User: How can a nanobody grip a protein surface where hydrophobic side chains lie among charged ones, covering the former without leaving the latter stripped of water and unpaired? The target is an M15 family metallopeptidase from Niabella.

Target: MTDNEVLAIYGSPGNTNNFTQILAPFPLVIAWDKNVLVQKLTCHKKIAQPLLNVLKDLLSTYGKKRLRELHIDYYGGLYNLRKMRGSATRWSRHSWAIAIDLDPERNLLREDHTTARFARSEYKPMIDIFYRHGFVGYGPEQDYDWMHFEIGI

Starting nanobody: QVQLVESGGGSVQAGGSLRLSCAASGKISTMSVLGWFRQAPGKEREGVAALKRFIRKTYYADSVKGRFTVSLDNAKNTVYLQMNSLKPEDTALYYCAAAGYVLGDVLDVDKYDYWGQGTQVTVSA

Folding the sequences together gives this model.
């Protein structure tokens, strides 16, 4: 989606009136504070059900033990009102609460498919689950920022 | 399931133009990559053009760059291939194809999961 399409569908960035909370079917580890778990996630109302469906399918596909082993349950953020890195004018898609980051430590911003963890074959089911529910990943699309998944419809 | 139906093939003299259409239906909203492929008699199927729809990036085989343009009408879920300055060497059965995503070469025939039936393009000298 273009930024204009996002504005038309999801409204203004940072407008918390458009947000809701979902209860994840498993706790996630906060990637920047690994002693903290989160299960209530704030997201745009329009992606609440698709995102919940992703999380349910991740749990049913991998199970809790395997999610932890693969670090898929490492939460890197969802809502964050900010500009895109390197831009004074473009809002990050996190500003609409329509994007989720997973496992940033093993999927650094500039890593490509040769080093990013999520590019490995054991993560193909996870990527397929996101795409099945209308999300896209920056990794598969652009081969950088493999942590990032956002609504693509 | 995704269904792809090509149209717009036919016969044209060298130097002419044709526009192929590919109507997509089913669960196409999750398909990140849409591509055009062709197979000439006695040759293997080869990539012609592709589009990554979510980032709106286009890719072309060297043999068609500057002559062919791939585009998408999101409202109609229709992919077009505008073919200009056609040559007899462009004679082939043209296929539309779709994939959820493609890592690496987007013109690689083995990367695509869904295919149309093909439409014939014949370019006479």
């Amino acid at each position: 989606m273009t930024d204009n399409e996002v504005l038309a569908i999801y409204g203004s960035p940072g407008n918390t009136n458009n947000f809701t909370q979902i209860l994840a079917p498993f706790p996630l580890v906060i990637a920047w504070d690994k002693n903290v778990l989160v299960q209530k996630l704030t997201c745009h109302k329009k992606i609440a059900q698709p995102l919940l469906n992703v999380l349910k399918d991740l749990l049913s596909t991998y199970g809790k033990k395997r999610l932890r082993e693969l670090h898929i349950d490492y939460y890197g953020g969802l809502y964050n009102l900010r500009k895109m890195r390197g831009s004074a004018t473009r809002w990050s898609r996190h500003s609409w609460a329509i994007a989720i980051d997973l496992d940033p430590e093993r999927n650094l911003l500039r890593e490509d498919h040769t080093t990013a963890r999520f590019a490995r074959s054991e993560y193909k089911p996870m990527i397929d689950i996101f795409y099945r529910h209308g999300f896209v990943g920056y990794g598969p699309e652009q081969d950088y920022d493999w942590m990032h998944f956002e609504i693509g419809i | 399931q995704v269904q792809l139906v090509e149209s717009g093939g036919g016969s044209v003299q060298a130097g002419g133009s044709l526009r192929l259409s590919c109507a997509a239906s089913g669960k196409i909203s999750t398909m990140s990559v849409l591509g055009w492929f062709r197979q000439a008699p006695g040759k293997e199927r080869e990539g012609v053009a592709a589009l990554k729809r979510f980032i709106r990036k286009t890719y072309y085989a060297d043999s068609v760059k500057g002559r062919f343009t791939v585009s998408l009408d999101n409202a109609k879920n229709t992919v077009y291939l505008q073919m200009n300055s056609l040559k007899p060497e462009d004679t082939a059965l043209y296929y539309c194809a779709a994939a959820g995503y493609v890592l690496g070469d987007v013109l690689d025939v083995d990367k695509y999961d869904y295919w149309g039936q093909g439409t014939q393009v014949t370019v006479s000298a």

Advisor: Every structure and binding effect here is computed, not measured, and rests on a structure prediction model's assessment of the interface. Numbering is sequential along each chain, with no antibody scheme.

Initially, the binder's CDR1 lies by target Y131 and R132, and its S32 hydrogen-bonds to target E141. CDR2 also meets E141, whose backbone hydrogen-bonds to binder K52. CDR3 covers target I127, Y131, P140 and W146.

User: What happens in the opening round, with S29E+I55G?

Advisor: The pair comes out about level in the prediction, so the starting design remains the current lead. In CDR1, E29 rests against target I153, which serine only grazes. In CDR2, glycine gives up isoleucine's contacts with target E141 and Q142, while binder F54 picks up target Y138 and Q142. Gains and losses may cancel.

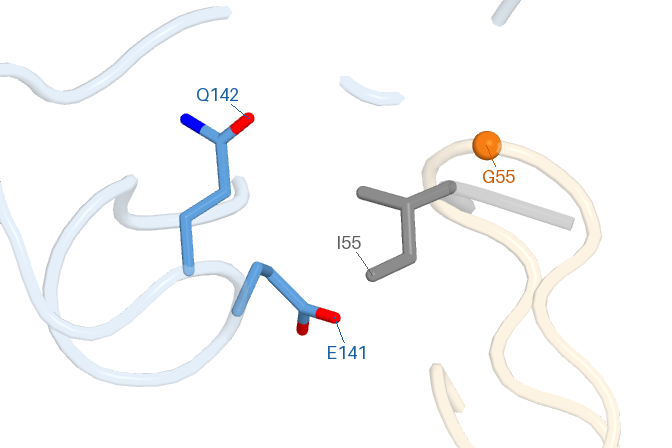
I55G beside target E141 and Q142, with the old side chain gray, the new one orange and target residues blue. In every panel, a dashed line is a polar contact in that particular model; the description keeps to bonds found in a majority of the models.

User: What about Y101Q, in CDR3?

Advisor: It is predicted to bind far more weakly. Tyrosine lies against target I127, Y131 and P140, whereas the glutamine variant cannot be placed reliably. A polar amide is probably a poor cover for this hydrophobic patch.

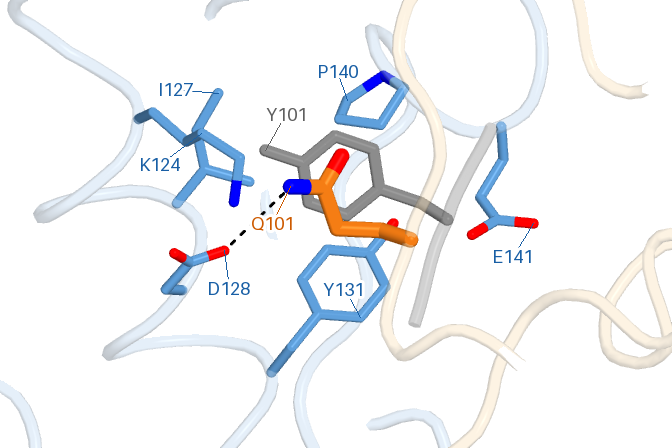
Y101Q with target I127, Y131, P140 and their neighbors.

User: And R56N+Y101R?

Advisor: This comes out far behind in the prediction. The mutations remove binder R56's salt bridge to target E5 and put a charge in the tyrosine's place, leaving no dependable binding arrangement. Arginine may suit the hydrophobic patch badly, but this round cannot separate the two effects.

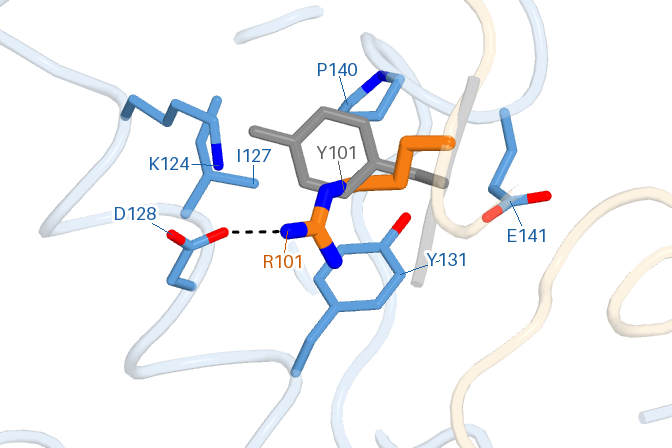
Y101R among target residues including I127, D128, Y131 and P140.

User: How does I55P fare?

Advisor: Predicted binding is much weaker. Isoleucine leans on target E141 and Q142; with proline, the binder's position is uncertain. Since glycine is tolerated here alongside S29E, the likelier problem is proline's constraint on the CDR2 backbone rather than the missing side chain.

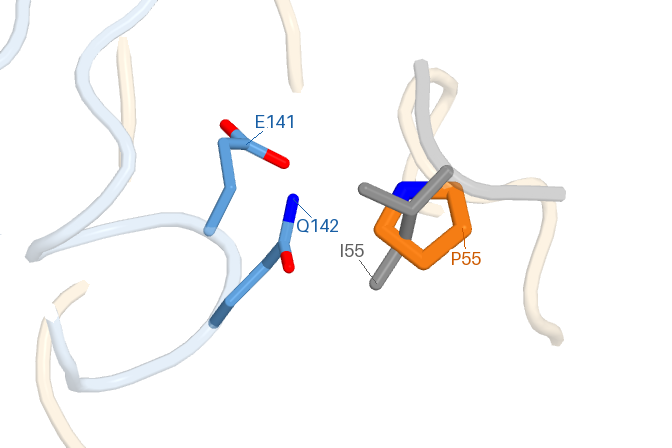
I55P next to target E141 and Q142.

User: What does F54R do in the same loop?

Advisor: It falls far behind in the prediction. F54 sits against target V136 and makes a backbone hydrogen bond with target M1, while the arginine variant has no trustworthy placement. A charged group is presumably a poor partner for valine.

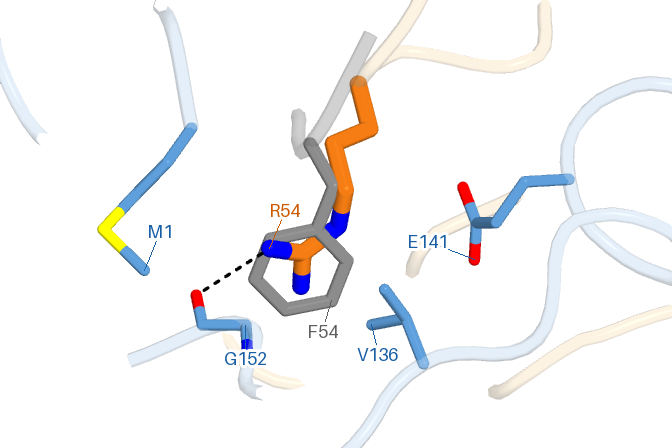
F54R with target M1, V136, E141 and G152.

User: What about R56N+L103I?

Advisor: This pair is predicted to bind more tightly and becomes the current lead. In CDR2, N56 loses the salt bridge to target E5 and makes no lasting contact. In CDR3, leucine touches target P140 and W146, whereas isoleucine touches H113 and W146. Binder Y101 also gains a hydrogen bond to the target's K124 backbone. Isoleucine's branching may seat the loop better, though neither mutation is tested alone.

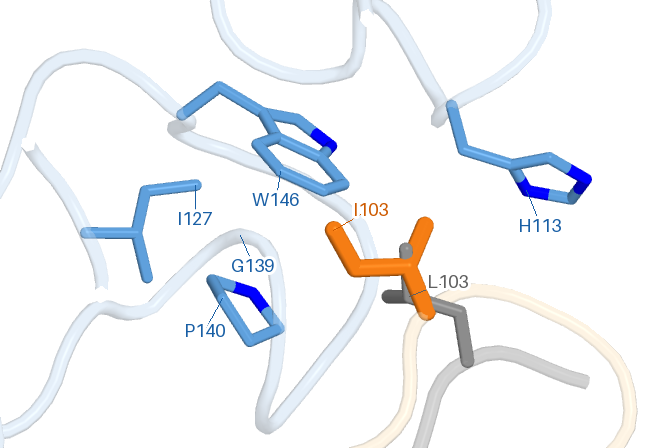
L103I near target H113, P140 and W146.

User: And I103F?

Advisor: The prediction puts it far behind the current lead. The ring keeps target H113 and W146 and reaches D143, but binder Y101 loses its bond to the K124 backbone. The extra bulk probably displaces the loop, so touching more residues need not help.

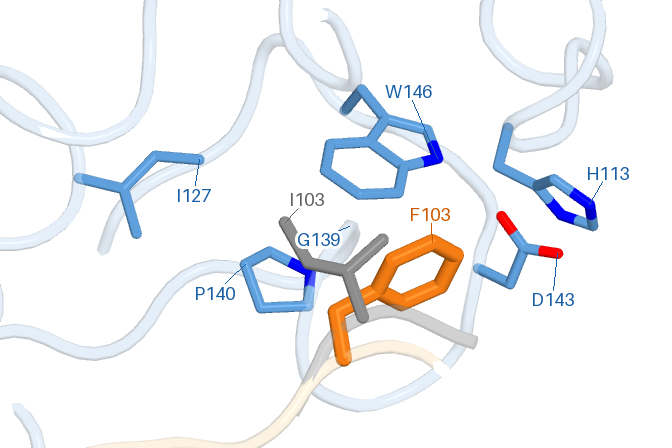
I103F near target H113, D143 and W146.

User: What happens with T30Y, in CDR1?

Advisor: It comes out far ahead in the prediction and joins R56N+L103I in the current lead. Threonine by now only brushes target Y131, whereas tyrosine spreads across R132, H133, G134 and I153. Binder I103 also gains contact with target P140. The broad ring appears to cover surface beyond threonine's reach.

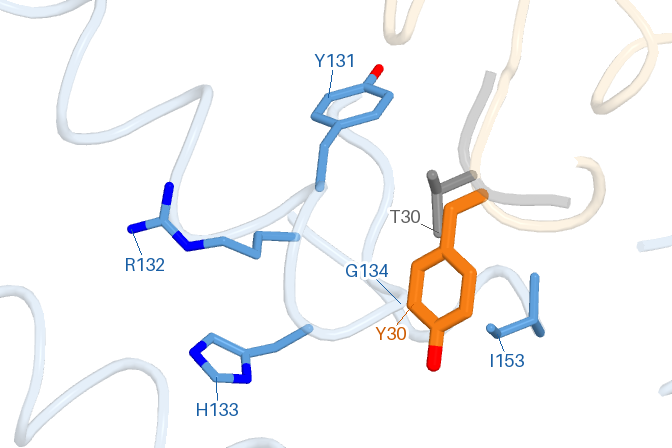
T30Y with target Y131, R132, H133, G134 and I153.

User: And S29Y, next door?

Advisor: This variant is predicted to bind more weakly and is dropped. Like serine, tyrosine merely skims target I153. Elsewhere, binder F54 trades contact with target E141 for a backbone hydrogen bond to M1, while binder K52 and I103 gain packing against target E141 and H113, respectively. These shifts do not clearly explain the decline.

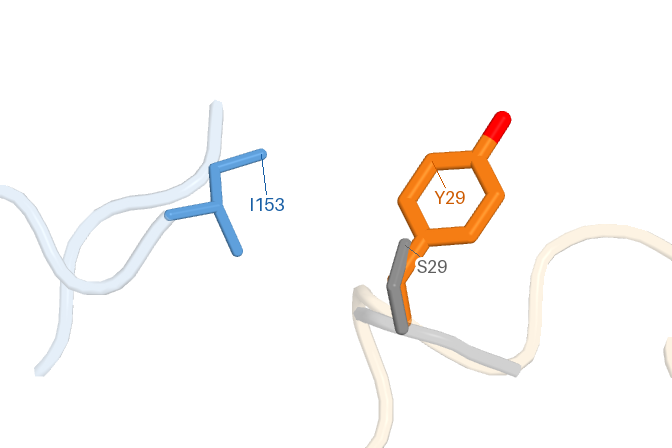
S29Y beside target I153.

User: How does I55T+I103N compare?

Advisor: It lands far behind in the prediction. In the current lead, I55 contacts target E141 and Q142, and I103 contacts P140 and W146. With both made polar, no reliable complex emerges. Asparagine seems ill suited to those nonpolar rings, although threonine may contribute too.

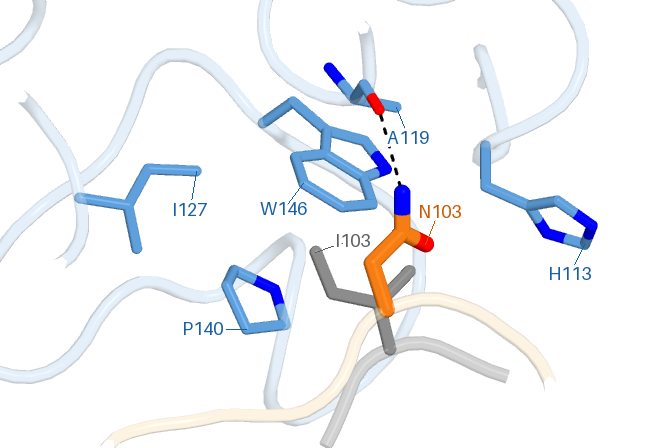
I103N among target residues including H113, P140 and W146.

User: What about S29D+Y101K?

Advisor: Much weaker binding is predicted. S29 hardly reaches target I153, but Y101 covers I127, D128, Y131 and P140 and hydrogen-bonds to D128. The variant's placement is too uncertain to read contacts from. Lysine on that patch is the likelier cause, echoing Y101Q, though aspartate's share is unknown.

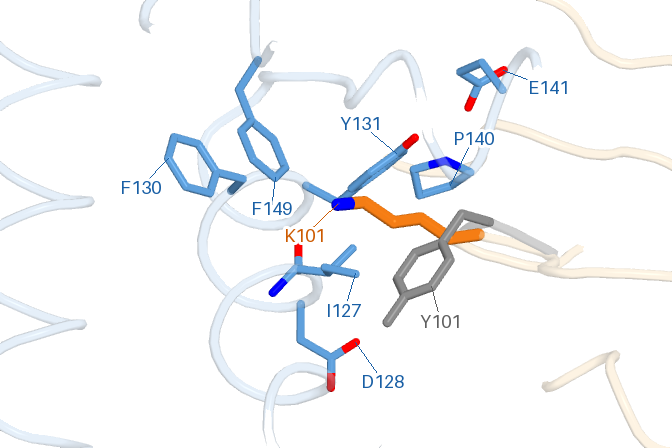
Y101K laid onto the earlier design's pose, near target I127, D128, Y131 and P140.

User: And F54I+Y101W?

Advisor: The pair comes out far behind in the prediction. I54 keeps phenylalanine's contacts with target V136 and E141, and W101 keeps tyrosine's while adding K124. However, binder Y30 loses target R132 and G134, and binder I103 exchanges P140 for H113. The larger indole may shift the whole binder, but F54I could also be responsible.

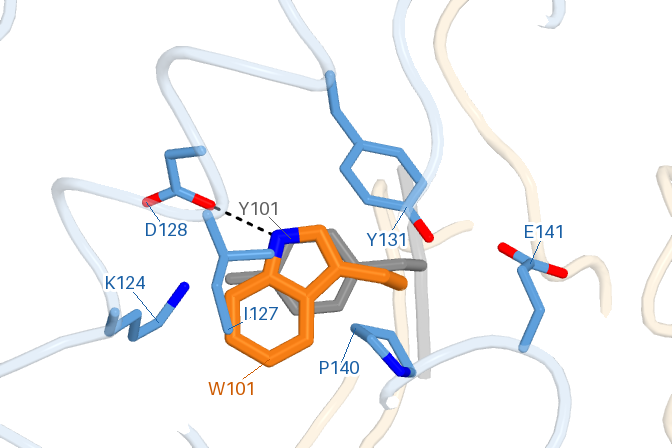
Y101W near target K124, I127, D128, Y131 and P140.

User: What does S29N+G100L do?

Advisor: It is predicted to bind more tightly, and both mutations enter the current lead. N29, like serine, scarcely meets target I153. In CDR3, leucine settles against target Y131, which glycine only grazes, and binder S32 now touches that ring too. Better burial of Y131 is a plausible reason, although G100L is not isolated.

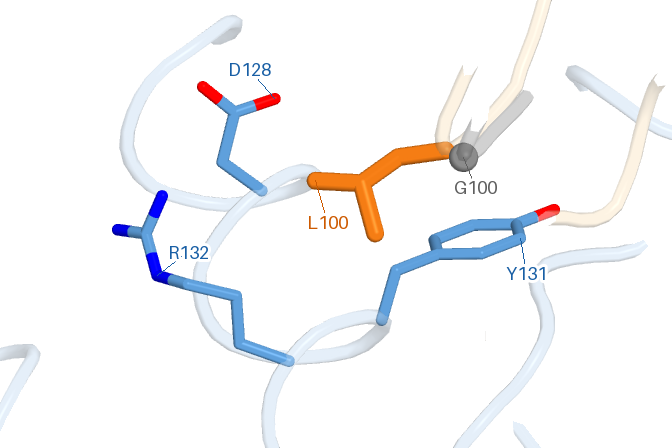
G100L with target D128, Y131 and R132.

User: How about Y30G?

Advisor: Predicted binding weakens sharply. Tyrosine's contacts with target R132, G134 and I153 give way to a faint touch on Y131. This supports the idea that position 30 needs a large side chain to span the gap.

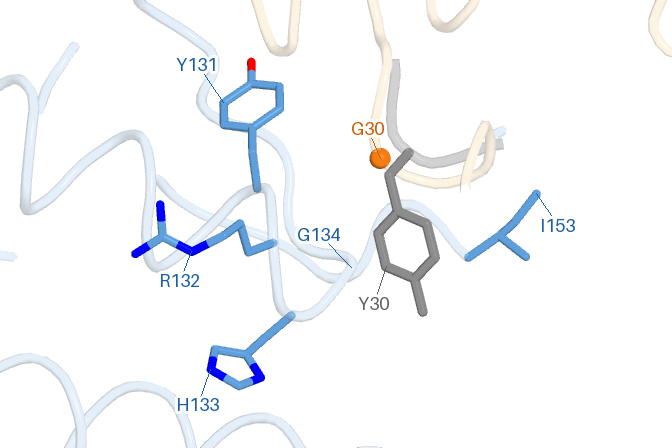
Y30G near target Y131, R132, G134 and I153.

User: And N29R?

Advisor: The prediction is essentially unchanged, so N29 stays. Arginine lies against target I153, which asparagine hardly reaches, but that contact seems to add little, consistent with the round containing S29E.

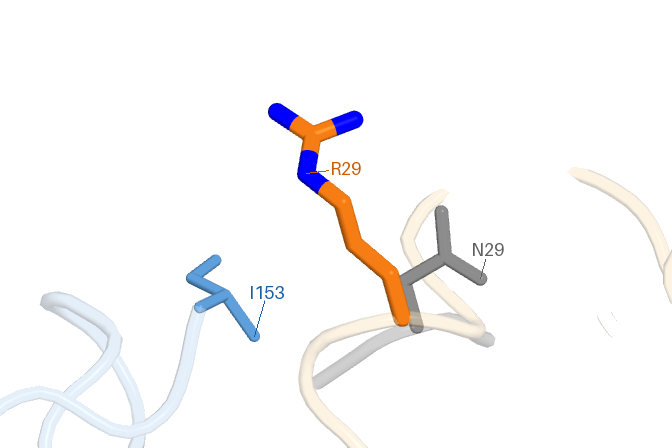
N29R beside target I153.

User: What happens with Y30F+Y101V?

Advisor: It comes out about even in the prediction, and the current lead stands. F30 retains target R132, G134 and I153, suggesting the ring matters more than the hydroxyl. V101 still touches target I127, D128, Y131 and P140, without tyrosine's hydrogen bonds to D128 and the K124 backbone. Binder S32 loses its bond to target E141, while binder I103 gains K124 and I127. Nonpolar packing may compensate for the lost bonds.

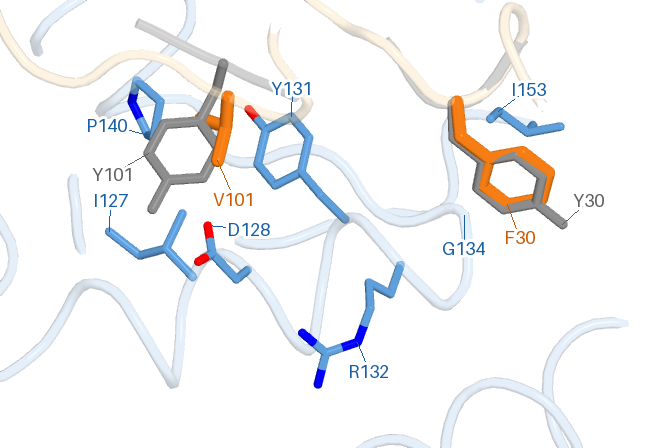
Y101V and Y30F with target I127, D128, Y131, R132, G134, P140 and I153.

User: Which design is best overall?

Advisor: The one carrying S29N+T30Y+R56N+G100L+L103I, which comes out far ahead of the start in the prediction and has a confidently modelled interface.

Final nanobody: QVQLVESGGGSVQAGGSLRLSCAASGKINYMSVLGWFRQAPGKEREGVAALKRFINKTYYADSVKGRFTVSLDNAKNTVYLQMNSLKPEDTALYYCAAALYVIGDVLDVDKYDYWGQGTQVTVSA

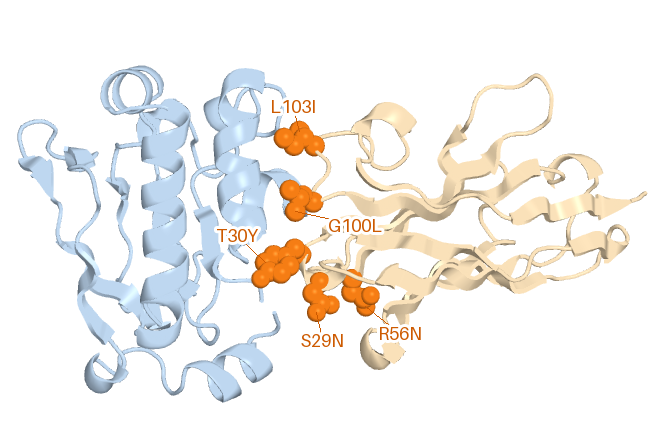
The whole final complex, with the target pale blue, the binder pale orange and side chains that differ from the start as orange spheres.

User: So what does this target want from a binder?

Advisor: The predictions favor well-fitted nonpolar packing. Binder position 30 does best with an aromatic ring over target R132, G134 and I153. Position 101 needs to cover target I127, Y131 and P140, with tyrosine or, at least alongside Y30F, valine. Isoleucine at 103 suits the surface around target W146, and leucine at 100 probably helps by covering Y131. In CDR2, the predictions favor keeping F54 against target V136, while binder S32 and K52 offer hydrogen bonds around target E141. Extra contact at position 29 appears to bring little, and the salt bridge from 56 is dispensable.

They disfavor glutamine or a positive charge at 101, arginine at 54, proline at 55, glycine at 30, tyrosine at 29 and phenylalanine at 103. Tryptophan at 101 and asparagine at 103 are also suspect, though each is seen only with a second mutation.